# Substitutions in a minibinder against a Streptomyces carrier domain

The starting design is a helical minibinder of 83 residues that lays its second and third helices against a carrier domain-containing protein from Streptomyces.

Target sequence, possibly one domain of the protein: MTDHHTAPPEPTAPGRVRAVVTEEWSGALGLPRSPQLRGDEDFFEIGGNSMQAIVMLDRIGARLAVEPSVEALYLDGTLDALVEHCEDVVREEHRAGHVTGGRDTGPR

Starting binder sequence: SEEERKVERLYEEFKEAYERGEDVDLSEEELKALLRYLIREFISARSSTDFPSPEAQEAYLEFLDKMFKFARKQYKIVKRRKQ

This is the structural model for those sequences.
Amino acid sequence: MTDHHTAPPEPTAPGRVRAVVTEEWSGALGLPRSPQLRGDEDFFEIGGNSMQAIVMLDRIGARLAVEPSVEALYLDGTLDALVEHCEDVVREEHRAGHVTGGRDTGPR
Amino acid sequence: SEEERKVERLYEEFKEAYERGEDVDLSEEELKALLRYLIREFISARSSTDFPSPEAQEAYLEFLDKMFKFARKQYKIVKRRKQ
Repeated sequence: MTDHHTAPPEPTAPGRVRAVVTEEWSGALGLPRSPQLRGDEDFFEIGGNSMQAIVMLDRIGARLAVEPSVEALYLDGTLDALVEHCEDVVREEHRAGHVTGGRDTGPR
Repeated sequence: SEEERKVERLYEEFKEAYERGEDVDLSEEELKALLRYLIREFISARSSTDFPSPEAQEAYLEFLDKMFKFARKQYKIVKRRKQ
């Protein structure tokens, strides 16, 4: 959580999405923040339950200002899959905002 | 809607089989629909005030979680076998 308070980088930074997802994943499972987390382990196979999953997704969504798909978690529940999904959703959200706000070269 | 009724019927059949300890022969598509339904039901039940007690709510949520994990195991088996 201290990285959250240390003036985080731009919203599009790839390392930021993984950091946020990994923090919430660890918090949901009651695990210490550790580089020992394997990205290929499934949330539900390492002891996660449905309540923890829903709370985790809600917190990730709030921190990243996106709405991660519930399907991304329960079909392939690995940390790597969730990170990839969240990166895609964030990227899509920026493209939608970029088209509206950043590409306005036309008339107003 | 007809799609929602179909999934609810599928859920009831799956629930009965689960409670009896019976195998179910469901397609990948049916298991996907069940998984989506179970997590939506879990979310709804978590927020509900219709339970007679917090203990009853907690027991239902635990039941849904067990059904979800069982359906998820079946989904992975079916997906690995065919598609």

All structures and outcomes here are computed predictions, plausible but untested by experiment.

On helix 2, the binder's Leu35, Arg36 and Ile39 gather around target Tyr74, with Ile39 also reaching target Val70. Binder Phe42 covers target Ser50, Met51 and Ile54, and binder Arg46 leans on the same methionine.

Helix 3 is more polar. Binder Asp65 hydrogen-bonds to target Ser50, and binder Lys69 to the backbone of target Gly48. Binder Arg72 forms a salt bridge with target Asp42, as binder Lys76 does with target Asp42 and Glu45. Among them, binder Phe68 rests against target Phe44 and Tyr74, and binder Tyr75 against target Leu75.

Every substitution is in the binder. Each mutant is built from and compared with the reference, the best design so far, which is initially the starting design.

## Phenylalanine 42 to methionine and phenylalanine 68 to arginine

Set against the reference, this mutant is predicted to bind far more weakly. Both rings cover largely nonpolar target surface, around Met51 and Ile54 for the first and Phe44 and Tyr74 for the second, and the mutant has no reliable placement. Burying a charged arginine could be costly, but the methionine may share the blame.

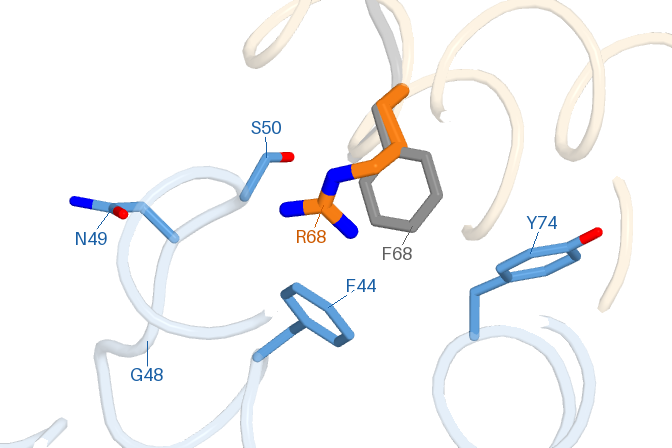
Phenylalanine 68 to arginine, overlaid on the earlier pose near target Phe44 and Tyr74, with the old side chain gray, the new one orange and target residues blue. The close-ups each come from a single predicted structure, whose polar contacts are dashed; some don't hold up in repeat predictions, and the text doesn't count them.

## Lysine 69 to isoleucine and arginine 72 to serine

This pair is a large predicted regression from the reference. Binder Lys69 ordinarily bonds to the backbone of target Gly48, while binder Arg72 engages target Asp42, Phe44 and Tyr74. With both replaced, no convincing complex emerges, and their effects cannot be separated here.

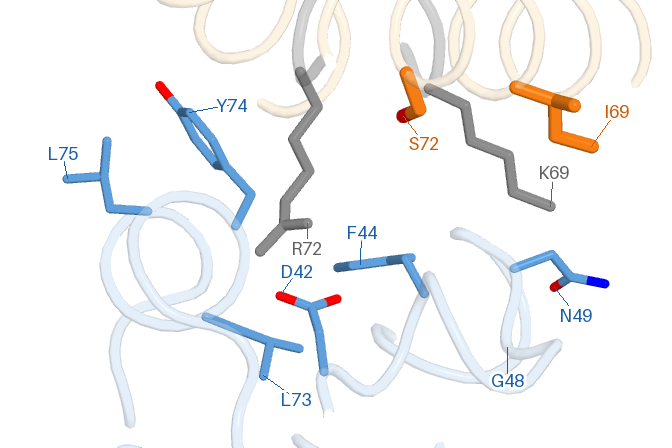
Lysine 69 to isoleucine and arginine 72 to serine, near target Asp42, Phe44, Gly48 and Tyr74.

## Arginine 72 to serine

The binder bearing only this serine is expected to hold the target far less well than the reference, and it too lacks a dependable pose. Arginine pairs with target Asp42, lies against target Phe44 and Tyr74, and bonds to that tyrosine's backbone. A short, neutral serine probably cannot supply the anchoring this design needs.

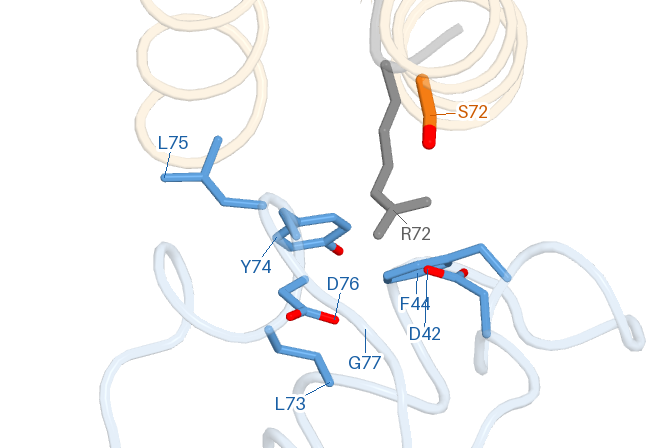
Arginine 72 to serine, beside target Asp42, Phe44 and Tyr74.

## Glutamate 41 to lysine

This substitution boosts predicted affinity for the target. Position 41 lies on helix 2, but neither side chain touches the target consistently, so contacts do not explain the gain. The charge reversal might suit the target's acidic surface. The mutant becomes the reference, carrying Lys41 forward.

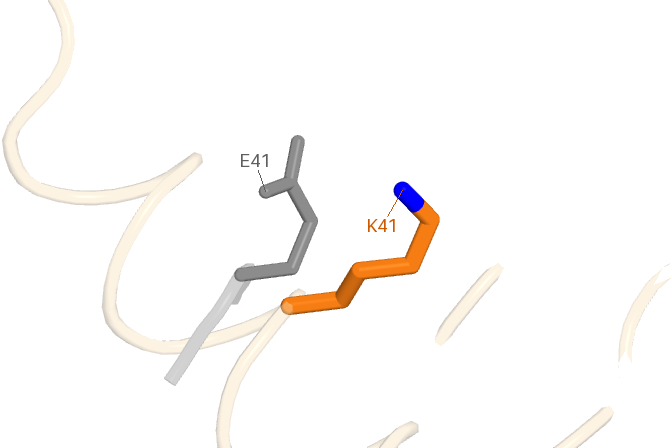
Glutamate 41 to lysine, with no target residue close enough to draw.

## Leucine 35 to phenylalanine and lysine 69 to leucine

In this mutant, modelled recognition of the target is far poorer. Binder Phe35 keeps leucine's contact with target Tyr74 and adds target Leu75, which binder Lys32 now meets too. Binder Leu69, however, gives up target Gly48 and Asn49 and only grazes Phe44.

Losses spread along helix 3: the binder's Asp65, Phe68 and Lys76 part from the target's Asn49, Phe44 and Asp42, respectively. The helix may be displaced, though by which substitution is unclear.

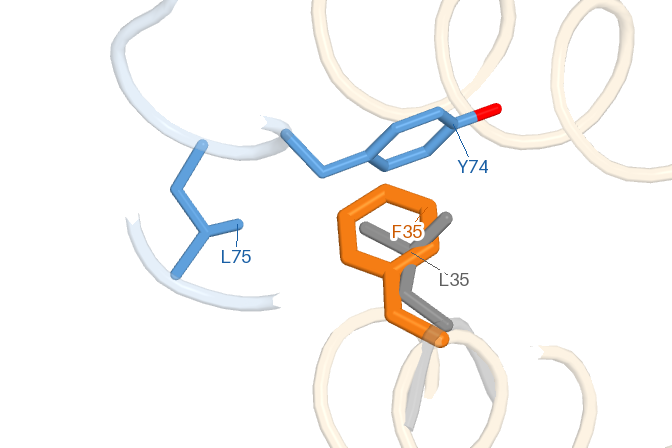
Leucine 35 to phenylalanine near target Tyr74 and Leu75, with the old binder overlaid on the new pose.

## Aspartate 65 to glutamate and phenylalanine 68 to tyrosine

Compared with the reference, this mutant is computed to bind far more weakly, and its position on the target is uncertain. Binder Asp65 bonds to the backbone and side chain of target Ser50, a geometry that a longer glutamate could spoil. Tyrosine also brings a hydroxyl toward target Phe44 and Tyr74, where it may lack a partner.

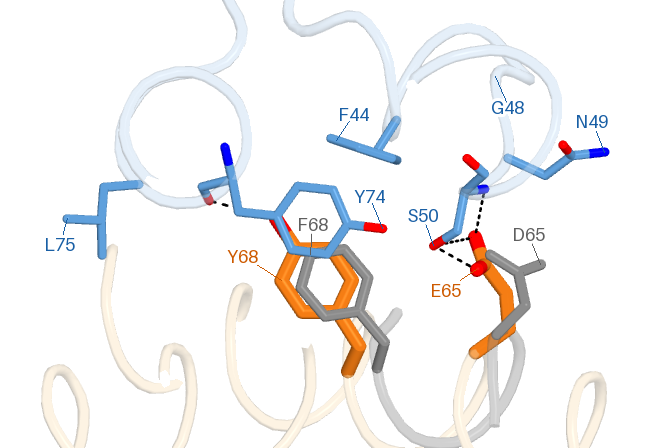
Aspartate 65 to glutamate and phenylalanine 68 to tyrosine, near target Phe44, Asn49, Ser50 and Tyr74.

## Arginine 72 to serine, with Lys41 present

The serine is a large predicted step back from the current reference. No trustworthy pose is found without the arginine's links to target Asp42, Phe44 and Tyr74, so binder Lys41 apparently cannot compensate for them.

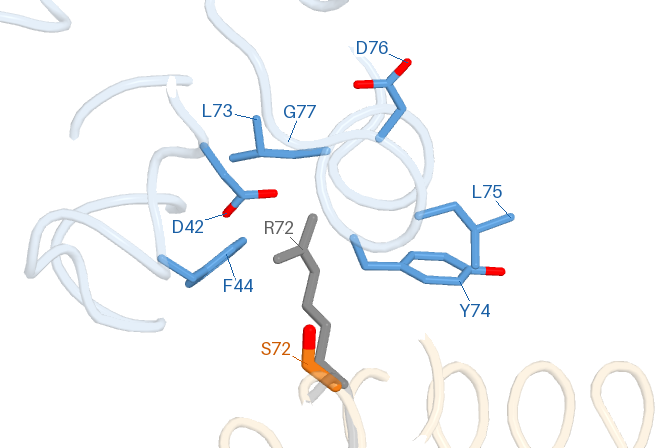
Arginine 72 to serine, overlaid on the earlier pose beside target Asp42, Phe44 and Tyr74.

## Aspartate 65 to asparagine and phenylalanine 68 to tyrosine

The binder with this pair is predicted to stick far worse than the reference, and it finds no settled placement. Asparagine matches aspartate's size but lacks the charge that may strengthen bonding to target Ser50. Both mutants at position 65 also carry binder Tyr68, however, so the tyrosine alone could explain both results.

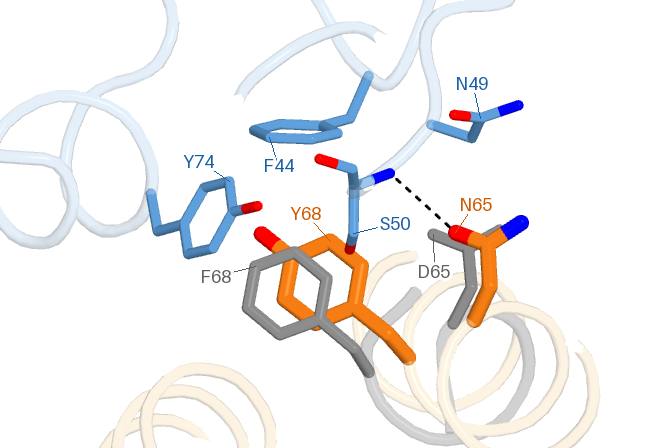
Aspartate 65 to asparagine and phenylalanine 68 to tyrosine, near target Phe44, Asn49, Ser50 and Tyr74.

## Lysine 69 to isoleucine

This substitution leaves predicted affinity about the same. Isoleucine trades the backbone bond to target Gly48 and the contact with Asn49 for packing against target Phe44, while binder Arg40 gains a salt bridge to target Glu71. Gains and losses may balance. The reference keeps its lysine.

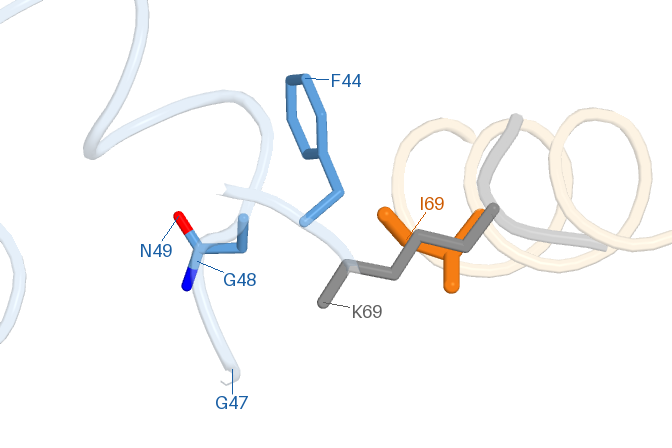
Lysine 69 to isoleucine, beside target Phe44, Gly48 and Asn49.

## Valine 7 to alanine and phenylalanine 68 to leucine

In this mutant, predicted recognition of the target is far better. Binder Leu68 retains the contact with target Tyr74 but no longer reaches Phe44. On helix 2, binder Lys32 now meets target Leu75, and binder Ile39 extends to target Glu71.

A smaller, still hydrophobic side chain at 68 may let the helices settle more snugly. Position 7, on helix 1, has no lasting target contact before or after, but an indirect contribution remains possible. Both substitutions join Lys41 in the new reference.

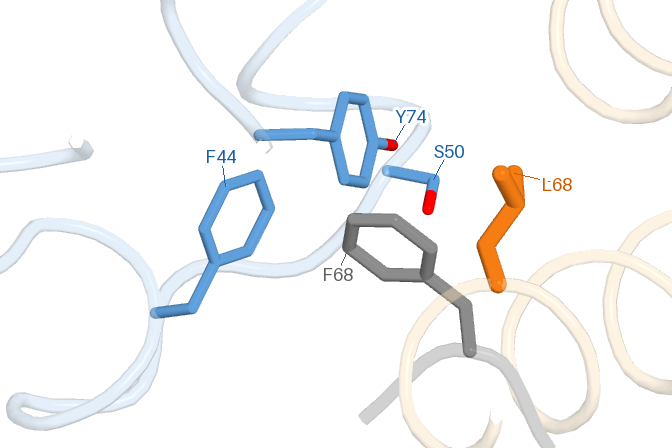
Phenylalanine 68 to leucine, near target Phe44, Ser50 and Tyr74.

## Tyrosine 60 to glutamate and arginine 72 to serine

This mutant and the reference are expected to bind about equally. Neither residue at binder position 60 engages the target steadily. Binder Ser72 loses target Asp42 and Phe44 but preserves the packing and backbone bond with Tyr74. Binder Lys69 picks up target Phe44, while binder Lys76 loses its bridge to target Glu45.

The same serine is very costly in the earlier designs. Plausibly, the interface with Ala7 and Leu68 in the binder depends less on the arginine. The reference is unchanged.

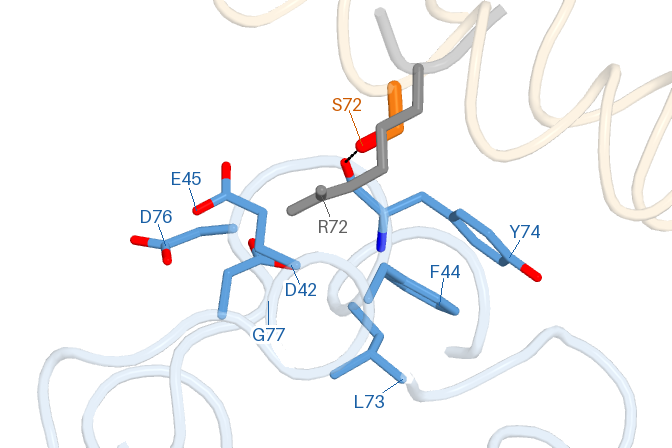
Arginine 72 to serine, near target Asp42, Phe44, Glu45 and Tyr74.

## Tyrosine 75 to leucine

This substitution brings essentially no predicted change from the reference. The binder's new leucine only brushes the target's Leu75, where the tyrosine sits firmly, but binder Leu35 gains contact with that target residue. The ring seems dispensable, although the reference retains it.

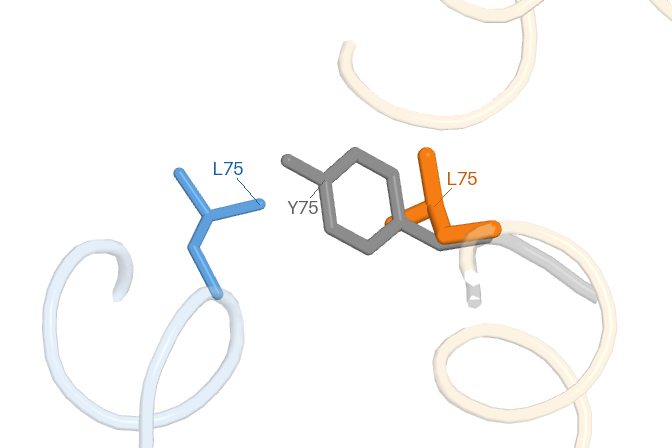
Binder tyrosine 75 to leucine, beside the target's Leu75.

## Arginine 36 to tyrosine and leucine 68 to histidine

The binder carrying these substitutions is modelled as gripping far less well than the reference. By now binder Arg36 forms a salt bridge with target Glu71; tyrosine keeps the contact without the charge pairing. Binder His68 touches target Phe44 as well as Tyr74, but puts a polar ring in an aromatic patch.

Binder Arg46 also loses its bridge to target Asp58, and binder Lys69 shifts from target Asn49 to Phe44. Lost charge pairing, a buried polar group or both could be responsible.

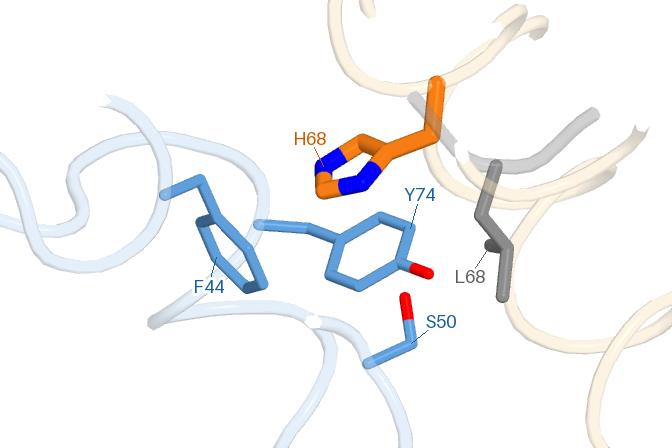
Leucine 68 to histidine, near target Phe44, Ser50 and Tyr74.

## Isoleucine 39 to lysine and arginine 72 to lysine

This pair severely compromises predicted affinity. Binder Lys72 reproduces the arginine's contacts, whereas binder Lys39 keeps only target Val70, losing Glu71 and Tyr74. Binder Lys69 also leaves target Asn49. Placing a charge at hydrophobic position 39 is the likelier cause, though it is not tested alone.

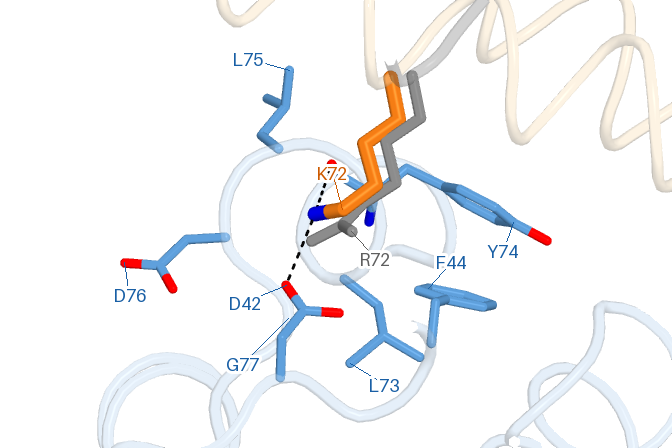
Arginine 72 to lysine, beside target Asp42, Phe44 and Tyr74.

## Lysine 32 to arginine and arginine 72 to serine

In this mutant, computed recognition stays about level with the reference. Binder Arg32 remains against target Leu75 and adds a salt bridge to Glu71, while binder Ser72 holds only target Tyr74. Again binder Lys69 gains target Phe44 and binder Lys76 loses target Glu45. Neither substitution is kept.

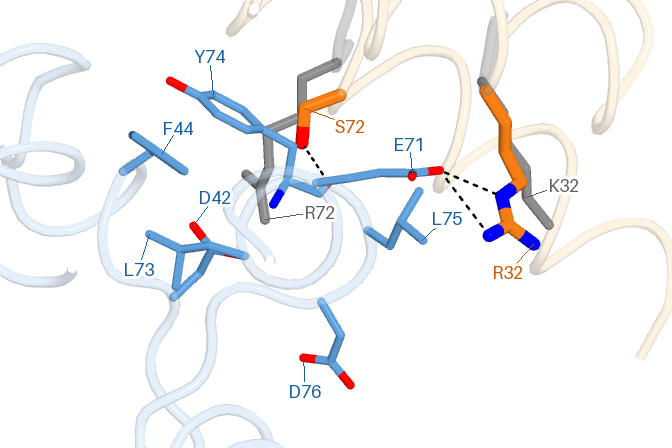
Lysine 32 to arginine and arginine 72 to serine, near target Asp42, Glu71, Tyr74 and Leu75.

## Arginine 9 to glutamate and lysine 32 to arginine

Next to the reference, this mutant is predicted to bind about the same. Binder position 9, on helix 1, makes no persistent target contact either way. Binder Arg32 again keeps target Leu75 and bridges to Glu71, perhaps gaining little because water competes for surface charges. The reference stands.

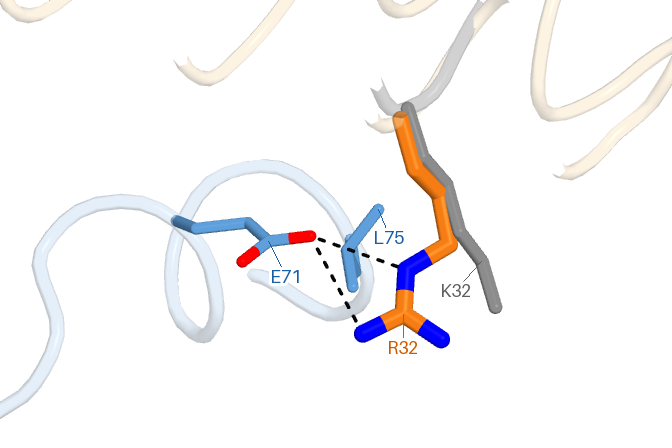
Lysine 32 to arginine, beside target Glu71 and Leu75.

## Lysine 69 to isoleucine and arginine 72 to serine, with Ala7, Lys41 and Leu68 present

The pair makes no appreciable predicted difference from the reference and is not adopted. Binder Ile69 exchanges target Asn49 for Phe44, and binder Ser72 retains the packing and backbone bond with target Tyr74 while losing Asp42 and Phe44. This same pair leaves the starting design without a reliable pose, so its cost depends on the surrounding sequence.

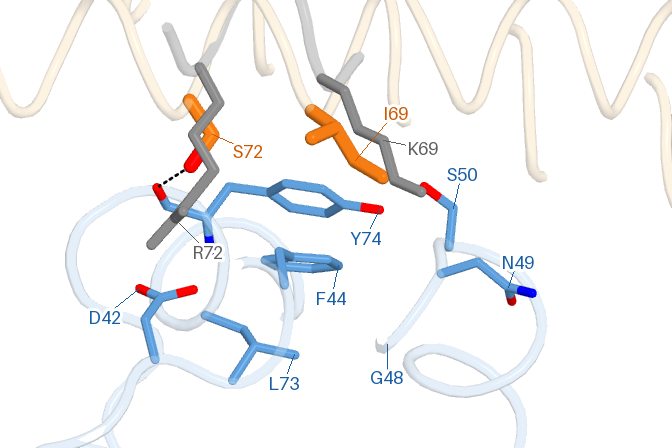
Lysine 69 to isoleucine and arginine 72 to serine, near target Asp42, Phe44, Asn49 and Tyr74.

## The final design and what the target favors

The best design combines valine 7 to alanine, glutamate 41 to lysine and phenylalanine 68 to leucine. It is predicted to bind far better than the start, with a confidently modelled interface.

Final binder sequence: SEEERKAERLYEEFKEAYERGEDVDLSEEELKALLRYLIRKFISARSSTDFPSPEAQEAYLEFLDKMLKFARKQYKIVKRRKQ

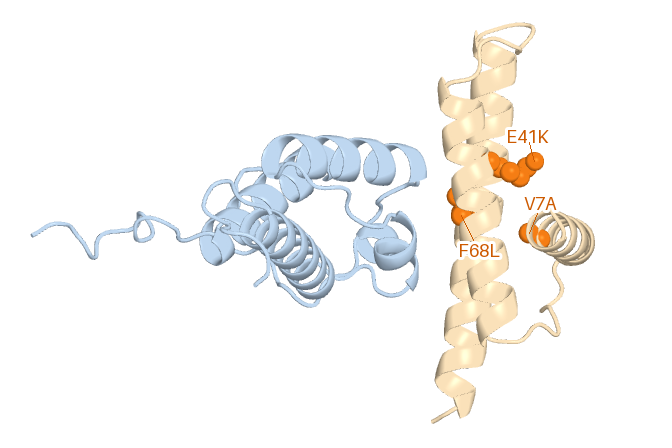
The final complex, with the target pale blue, the binder pale orange and the side chains that differ from the start as orange spheres.

The predictions favor a hydrophobic center: binder Ile39 and Leu68 against target Tyr74, with binder Phe42 and Ile43 against target Ile54. At binder position 68, leucine fares best, with the caveat that it arrives together with Ala7. Lysine is favored over glutamate at 41 despite having no steady contact.

Around that center, the favored design meets the target's acids with positive side chains, pairing binder Arg36 with target Glu71, binder Arg46 with target Asp58, and binder Arg72 and Lys76 with target Asp42. A short acid, binder Asp65, hydrogen-bonds to target Ser50. There is room for arginine at binder position 32, isoleucine at 69 and leucine at 75, but serine at 72 is tolerated only once Ala7 and Leu68 are present.

The predictions argue against charged or polar groups at binder positions 39 and 68, and suggest caution in replacing the binder's Leu35, Arg36, Phe42 or Asp65. Each of those warnings rests on paired substitutions, so the safest course is to preserve both the nonpolar center and the polar contacts around it.